Client: How does a binder grip a surface where exposed hydrocarbon sits among serines, amides and loop backbone, polar groups that water already satisfies? My target is a bacterial type I restriction enzyme R protein N-terminal domain-containing protein, and my design is an 88-residue minibinder.

Target: MNYSLESITEIISNSVSLLQIQQPMLFIQDNDISEETVSTTLHAFLSPNFPEYHLNCEYNRMTDENGNQISKRIHRNPNAKNPSLVLPDIIVHHQEDGRHNLLVIEIKMAWKNREKEEDYNKLIGYTSELRYKYGLYLELGEQGITEMTWFQNGKKI

Starting binder: MRFPEGWTPEEKAEAEENMQEFNDFSLFLRGLREAGYDPVELGMSNKETGLLFLRFKEFMAERGIRNFSEEVDDERVKEFVEEFLASQ

Consultant: In general, it must cover the hydrocarbon while replacing the hydrogen bonds it takes from water. Every structure and outcome here is computed, not measured. We compare each variant with the baseline, the best design so far. For now that is your starting binder, which has no reliably predicted placement on the target.

Client: Do F22->M and R30->Y, together in the binder's first helix, hurt or help binding?

Consultant: They hurt, by prediction. One trades an aromatic ring for a flexible chain, the other a positive charge for a ring. Neither design docks convincingly, so I can't trace the loss to a contact or to either swap.

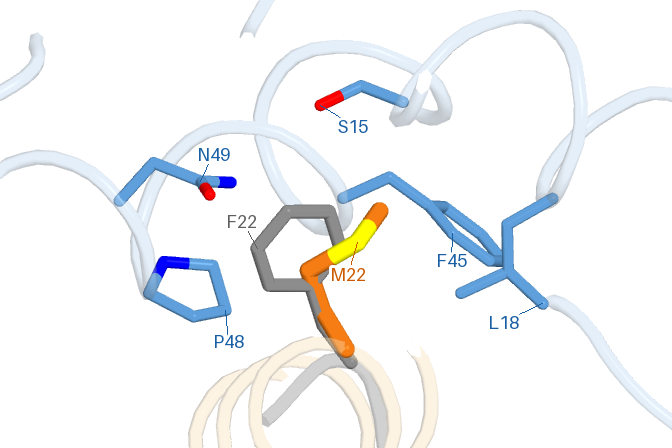
F22->M near target L18, F45 and N49, with the old binder laid onto the new pose; in close-ups the old side chain is gray, the new one orange and the target's residues blue. In every panel, a dashed line is a polar contact in that particular model; the text follows the consensus of the predictions, so the two can differ.

Client: How would M1->T, at the binder's tip, change the interaction?

Consultant: It likely wouldn't change it. This loop residue becomes shorter and more polar, but the modelled placement stays uncertain.

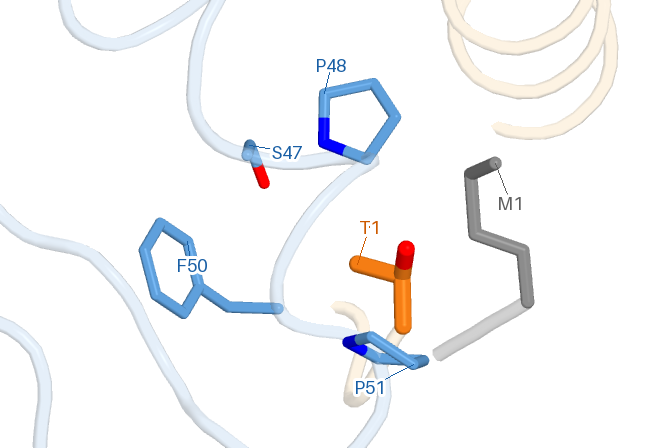
M1->T beside target S47, P48, F50 and P51.

Client: Is F22->R alone a stronger binder, a weaker one, or no change?

Consultant: A weaker one, in the prediction. A charged chain replaces a hydrophobic ring on the first helix. That suggests the ring is useful, though neither design gives a trustworthy pose to show why.

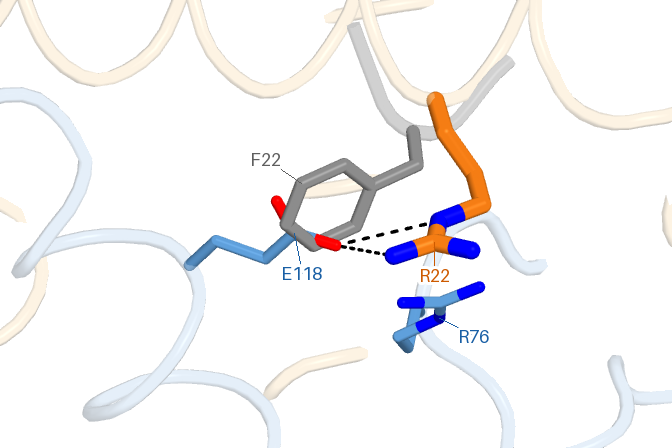
F22->R near target R76 and E118, with the old binder laid onto the new pose.

Client: Does pairing W7->D with G50->W help or hurt?

Consultant: It is expected to hurt. The binder's opening loop loses a large ring, and its second helix gains one where there was no side chain. Either might disturb the fold, but there are no dependable contacts to consult.

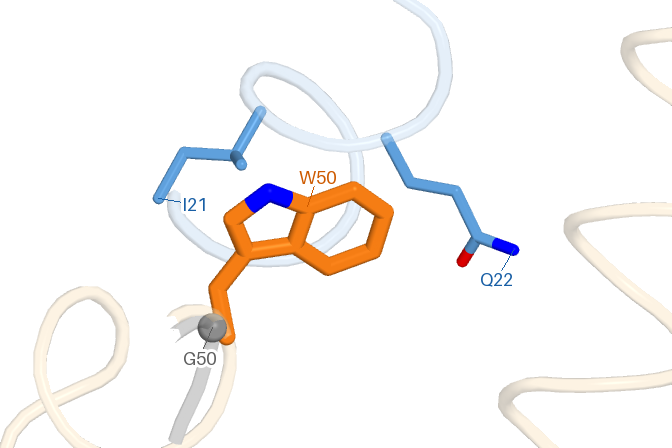
G50->W near target I21 and Q22, with the old binder laid onto the new pose.

Client: What would R33->Y do to the interaction?

Consultant: It would weaken it, as modelled. An aromatic replaces a charge late in the first helix. The binder still finds no settled position, leaving the cause open.

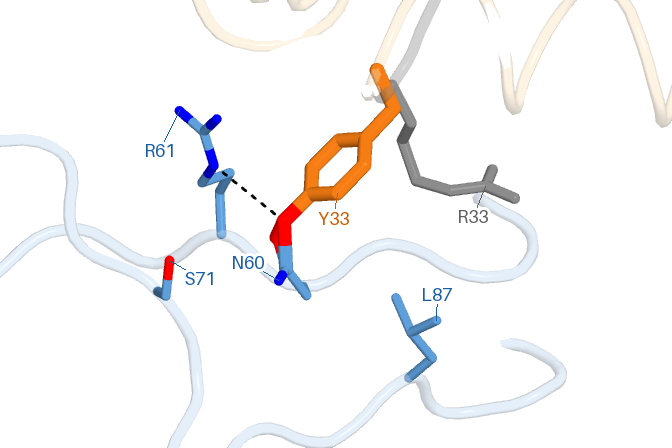
R33->Y near target N60, R61, S71 and L87, with the old binder laid onto the new pose.

Client: Where does T49->K fall: stronger, weaker or unchanged?

Consultant: Much stronger, by prediction, and the binder now docks convincingly. K49, on its second helix, only brushes target S13 and S17, which hardly explains so large a gain. Lysine suits a helix better than branched threonine does, so it may steady this segment while reaching toward the serine hydroxyls. This variant becomes the baseline.

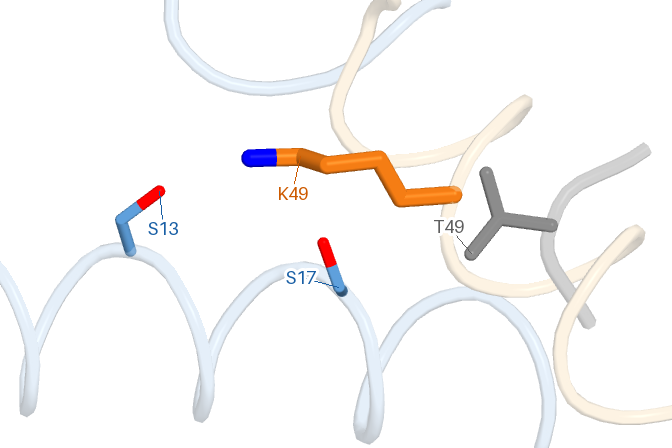
T49->K beside target S13 and S17.

Client: Does F25->N hurt or help?

Consultant: It hurts badly in the prediction. F25, on the binder's first helix, lies against target N14, S17 and L18, and with asparagine there the reliable pose disappears. I infer that a small amide can't replace the ring's broad cover over this stretch of target helix.

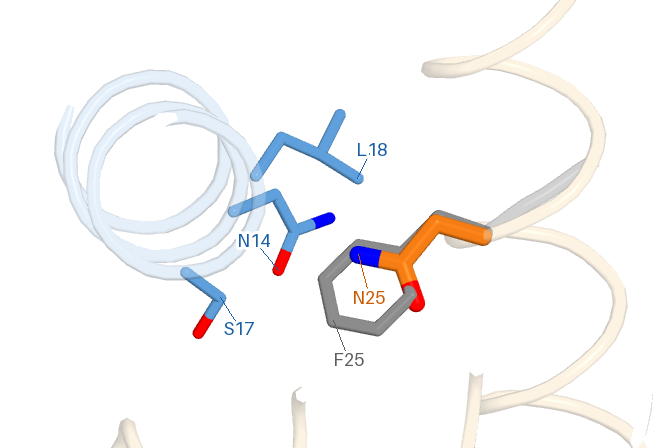
F25->N near target N14, S17 and L18, with the variant laid onto the earlier design's pose.

Client: How would L29->Q, a turn further along, affect the interaction?

Consultant: It probably wouldn't. The leucine grazes target N14, while the glutamine hydrogen-bonds to it. The new bond may merely repay the cost of taking both amides from water. We keep leucine.

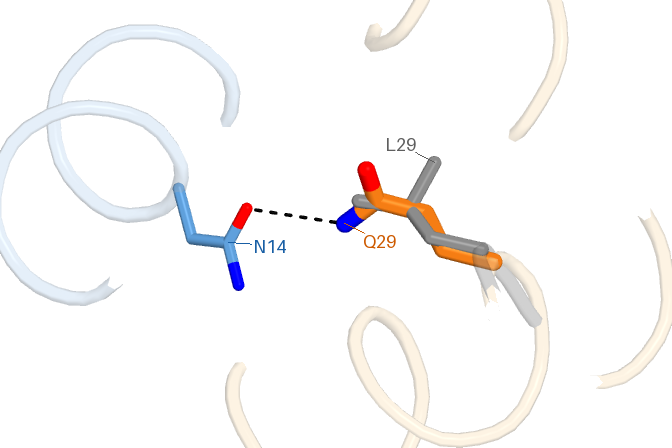
L29->Q beside target N14.

Client: Would you sort M1->L as stronger, weaker or no change?

Consultant: No predicted change. The binder's M1 rests on target P48, and leucine reaches both P48 and P51. Either hydrophobic chain seems to suit these proline rings, and methionine stays.

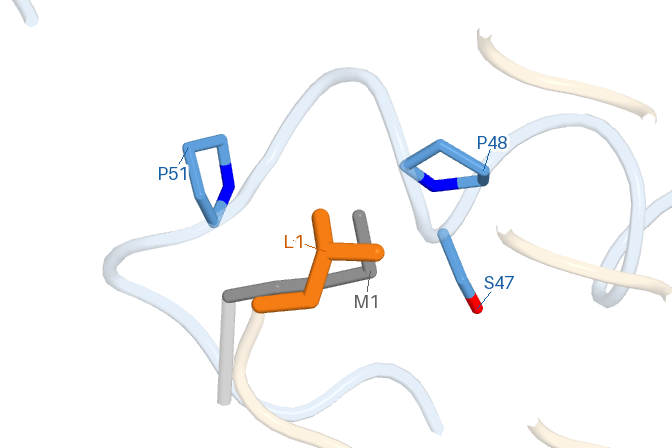
M1->L beside target S47, P48 and P51.

Client: Do E21->M and R55->K together help or hurt?

Consultant: They are predicted to help. On the binder's first helix, E21 lies against target L18 and hydrogen-bonds to Q22; M21 gives up that bond and packs against both. Position 55, on the second helix, makes no lasting target contact with either side chain. An uncharged, greasy neighbor plausibly suits L18 better than a carboxylate, but neither swap appears alone, so the credit stays with the pair. Both join K49 in the baseline.

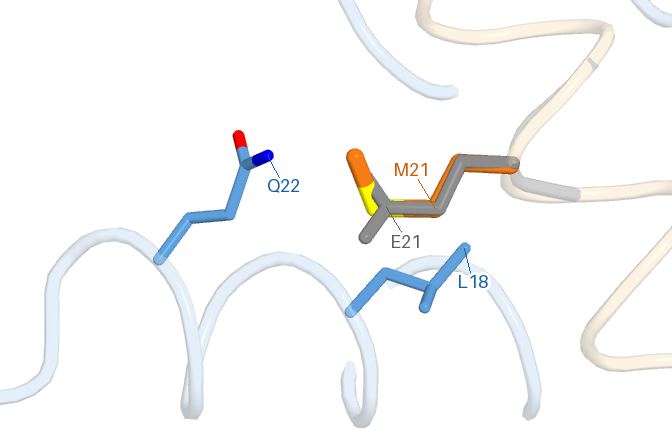
E21->M beside target L18 and Q22.

Client: How would Y37->L with E48->D change things?

Consultant: Binding is expected to stay about the same. Binder position 37 is in a loop and 48 is on the second helix, and neither holds onto the target before or after. We keep neither swap.

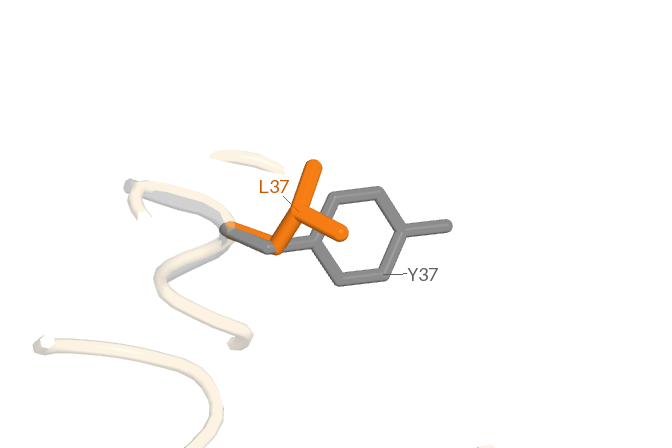
Y37->L, with no target residue close enough to draw.

Client: Stronger, weaker or no change for F22->H with N46->S?

Consultant: Weaker, as computed. The binder's F22 nestles among target I11, N14, L18 and N49. Histidine keeps L18, touches S15 and hydrogen-bonds to N49 and the backbone of F45, but leaves I11 and N14. The binder's M19 also loses contact with target N49.

N46, at the start of the binder's second helix, bridges a target helix and loop. Its side chain hydrogen-bonds to S13, S17 and the backbones of S13 and I145. Serine keeps the I145 bond and the main-chain bonds to S17 and Q143, but loses S13, the side-chain bond to S17 and the packing on V16 and I145. Lost hydrophobic cover, a thinner polar network or both could be responsible. The baseline stands.

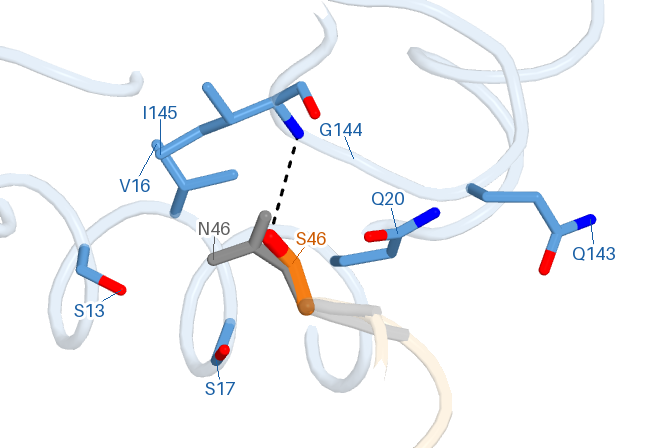
N46->S among target S13, V16, S17, Q143, G144 and I145.

Client: Does L51->E hurt or help?

Consultant: Neither, by prediction. Both side chains only skim target I21 from the binder's second helix, so the charge can probably stay in water. Leucine remains.

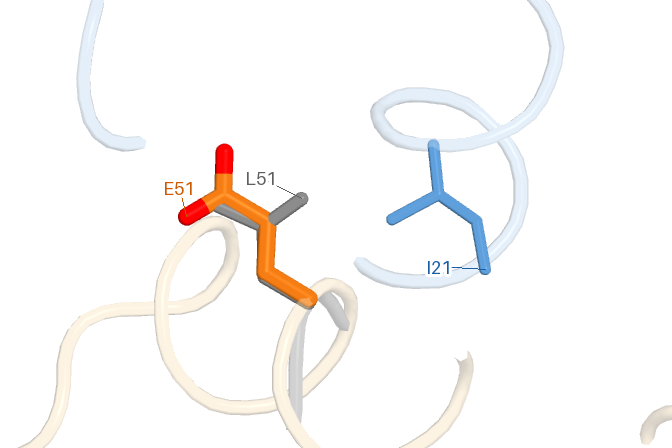
L51->E beside target I21.

Client: What would R2->K do to the interaction?

Consultant: Likely very little. From the binder's opening loop, R2 forms a salt bridge with target E96, hydrogen-bonds to the backbones of P51 and E52, and lies against E52, Y53, H54 and H94. Lysine merely grazes P51 and E52, while binder N18 gains a bond to the backbone of target A44. That bond may compensate, or the arginine's contacts may be worth less than they appear. We keep R2.

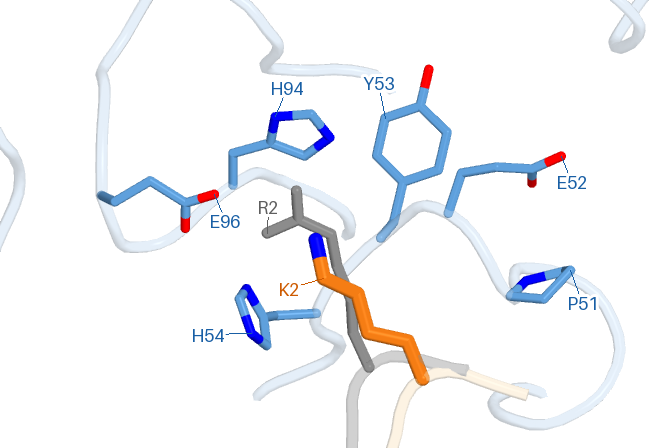
R2->K near target P51, E52, H54, H94 and E96.

Client: And R2->K combined with F3->L: stronger, weaker or unchanged?

Consultant: Unchanged in the prediction. K2 now just brushes target P51, and the light touch of binder F3 on target H54 vanishes with leucine. This supports the idea that these loop contacts contribute little. Neither swap is carried forward.

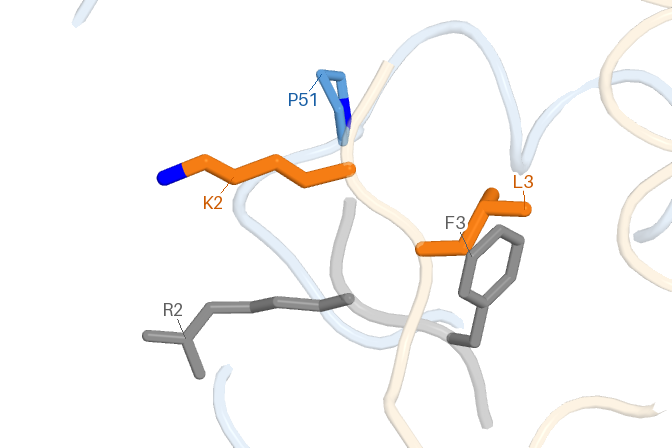
R2->K and F3->L near target P51, with the old binder laid onto the new pose.

Client: Does G31->S help or hurt?

Consultant: Neither, as modelled. This position on the first helix has no persistent target contact either way. Elsewhere, binder N18 gains a bond to the backbone of target A44 and binder S26 loses its bond to N14, possibly an even trade. Glycine stays.

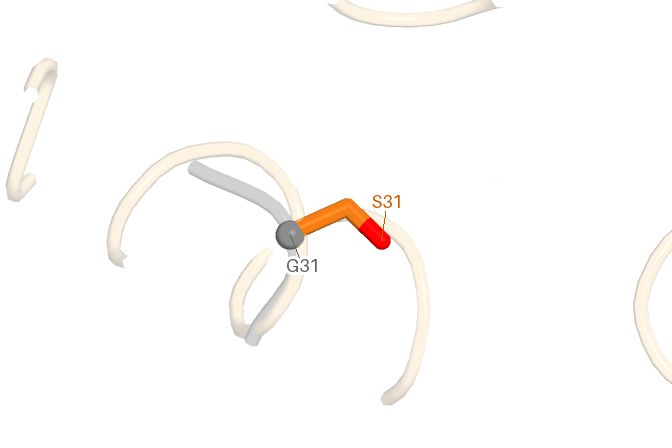
G31->S, with no target residue close enough to draw.

Client: How would K47->E with L51->F change the interaction?

Consultant: It is predicted to weaken it greatly, and the binder no longer docks reliably. K47, on the second helix, lies against target Q20 and Q143 and bonds to both through its main chain, while L51 just reaches I21. Glutamate has the same main chain, but its charge may be repelled by nearby target E142. The ring at 51 could also crowd I21. Position 51 tolerates glutamate, but that says little about a bulky ring, so I can't blame either swap alone.

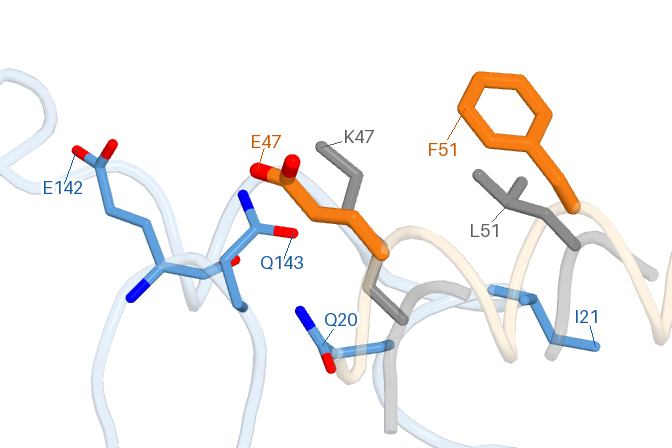
K47->E and L51->F near target Q20, I21, E142 and Q143, with the variant laid onto the earlier design's pose.

Client: Which design comes out best overall?

Consultant: The one carrying T49->K, E21->M and R55->K. It is predicted to bind far better than the start, with a well-defined interface in which K49 hydrogen-bonds to target S13.

Final binder: MRFPEGWTPEEKAEAEENMQMFNDFSLFLRGLREAGYDPVELGMSNKEKGLLFLKFKEFMAERGIRNFSEEVDDERVKEFVEEFLASQ

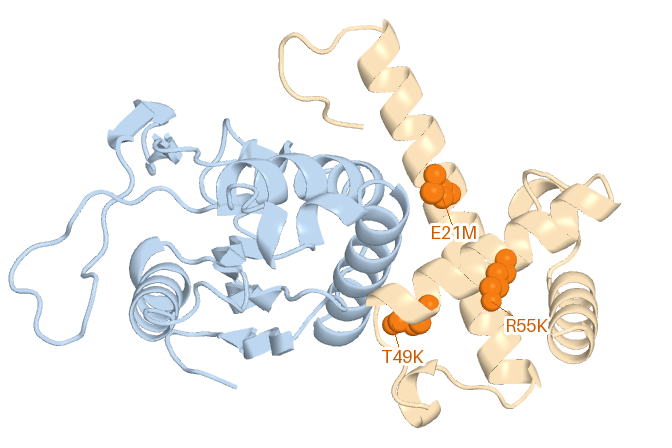
The whole final complex, with the target pale blue, the binder pale orange and the side chains that differ from the start as orange spheres.

Client: So what does this target want from a binder?

Consultant: The predictions favor hydrophobic cover around target L18, with polar contacts alongside. Binder F22 and F25 supply aromatic rings, joined by M21 and F53, while L54 rests on target I21. The clearest case is F25, where a small polar replacement undoes the pose.

At the start of the binder's second helix, they favor lysine over threonine at 49, facing target S13 and S17. They also favor keeping N46, whose amide links those serines to the target loop at I145, and K47 against Q20 and Q143, though the evidence for both comes from paired swaps.

Avoid charged or polar replacements for F22, shrinking F25, and combining an acid at 47 with a bulky ring at 51. Binder positions 1, 2, 3, 29, 31, 37 and 48 appear tolerant of the swaps tried, and an extra hydrogen bond at the rim brings no predicted gain by itself.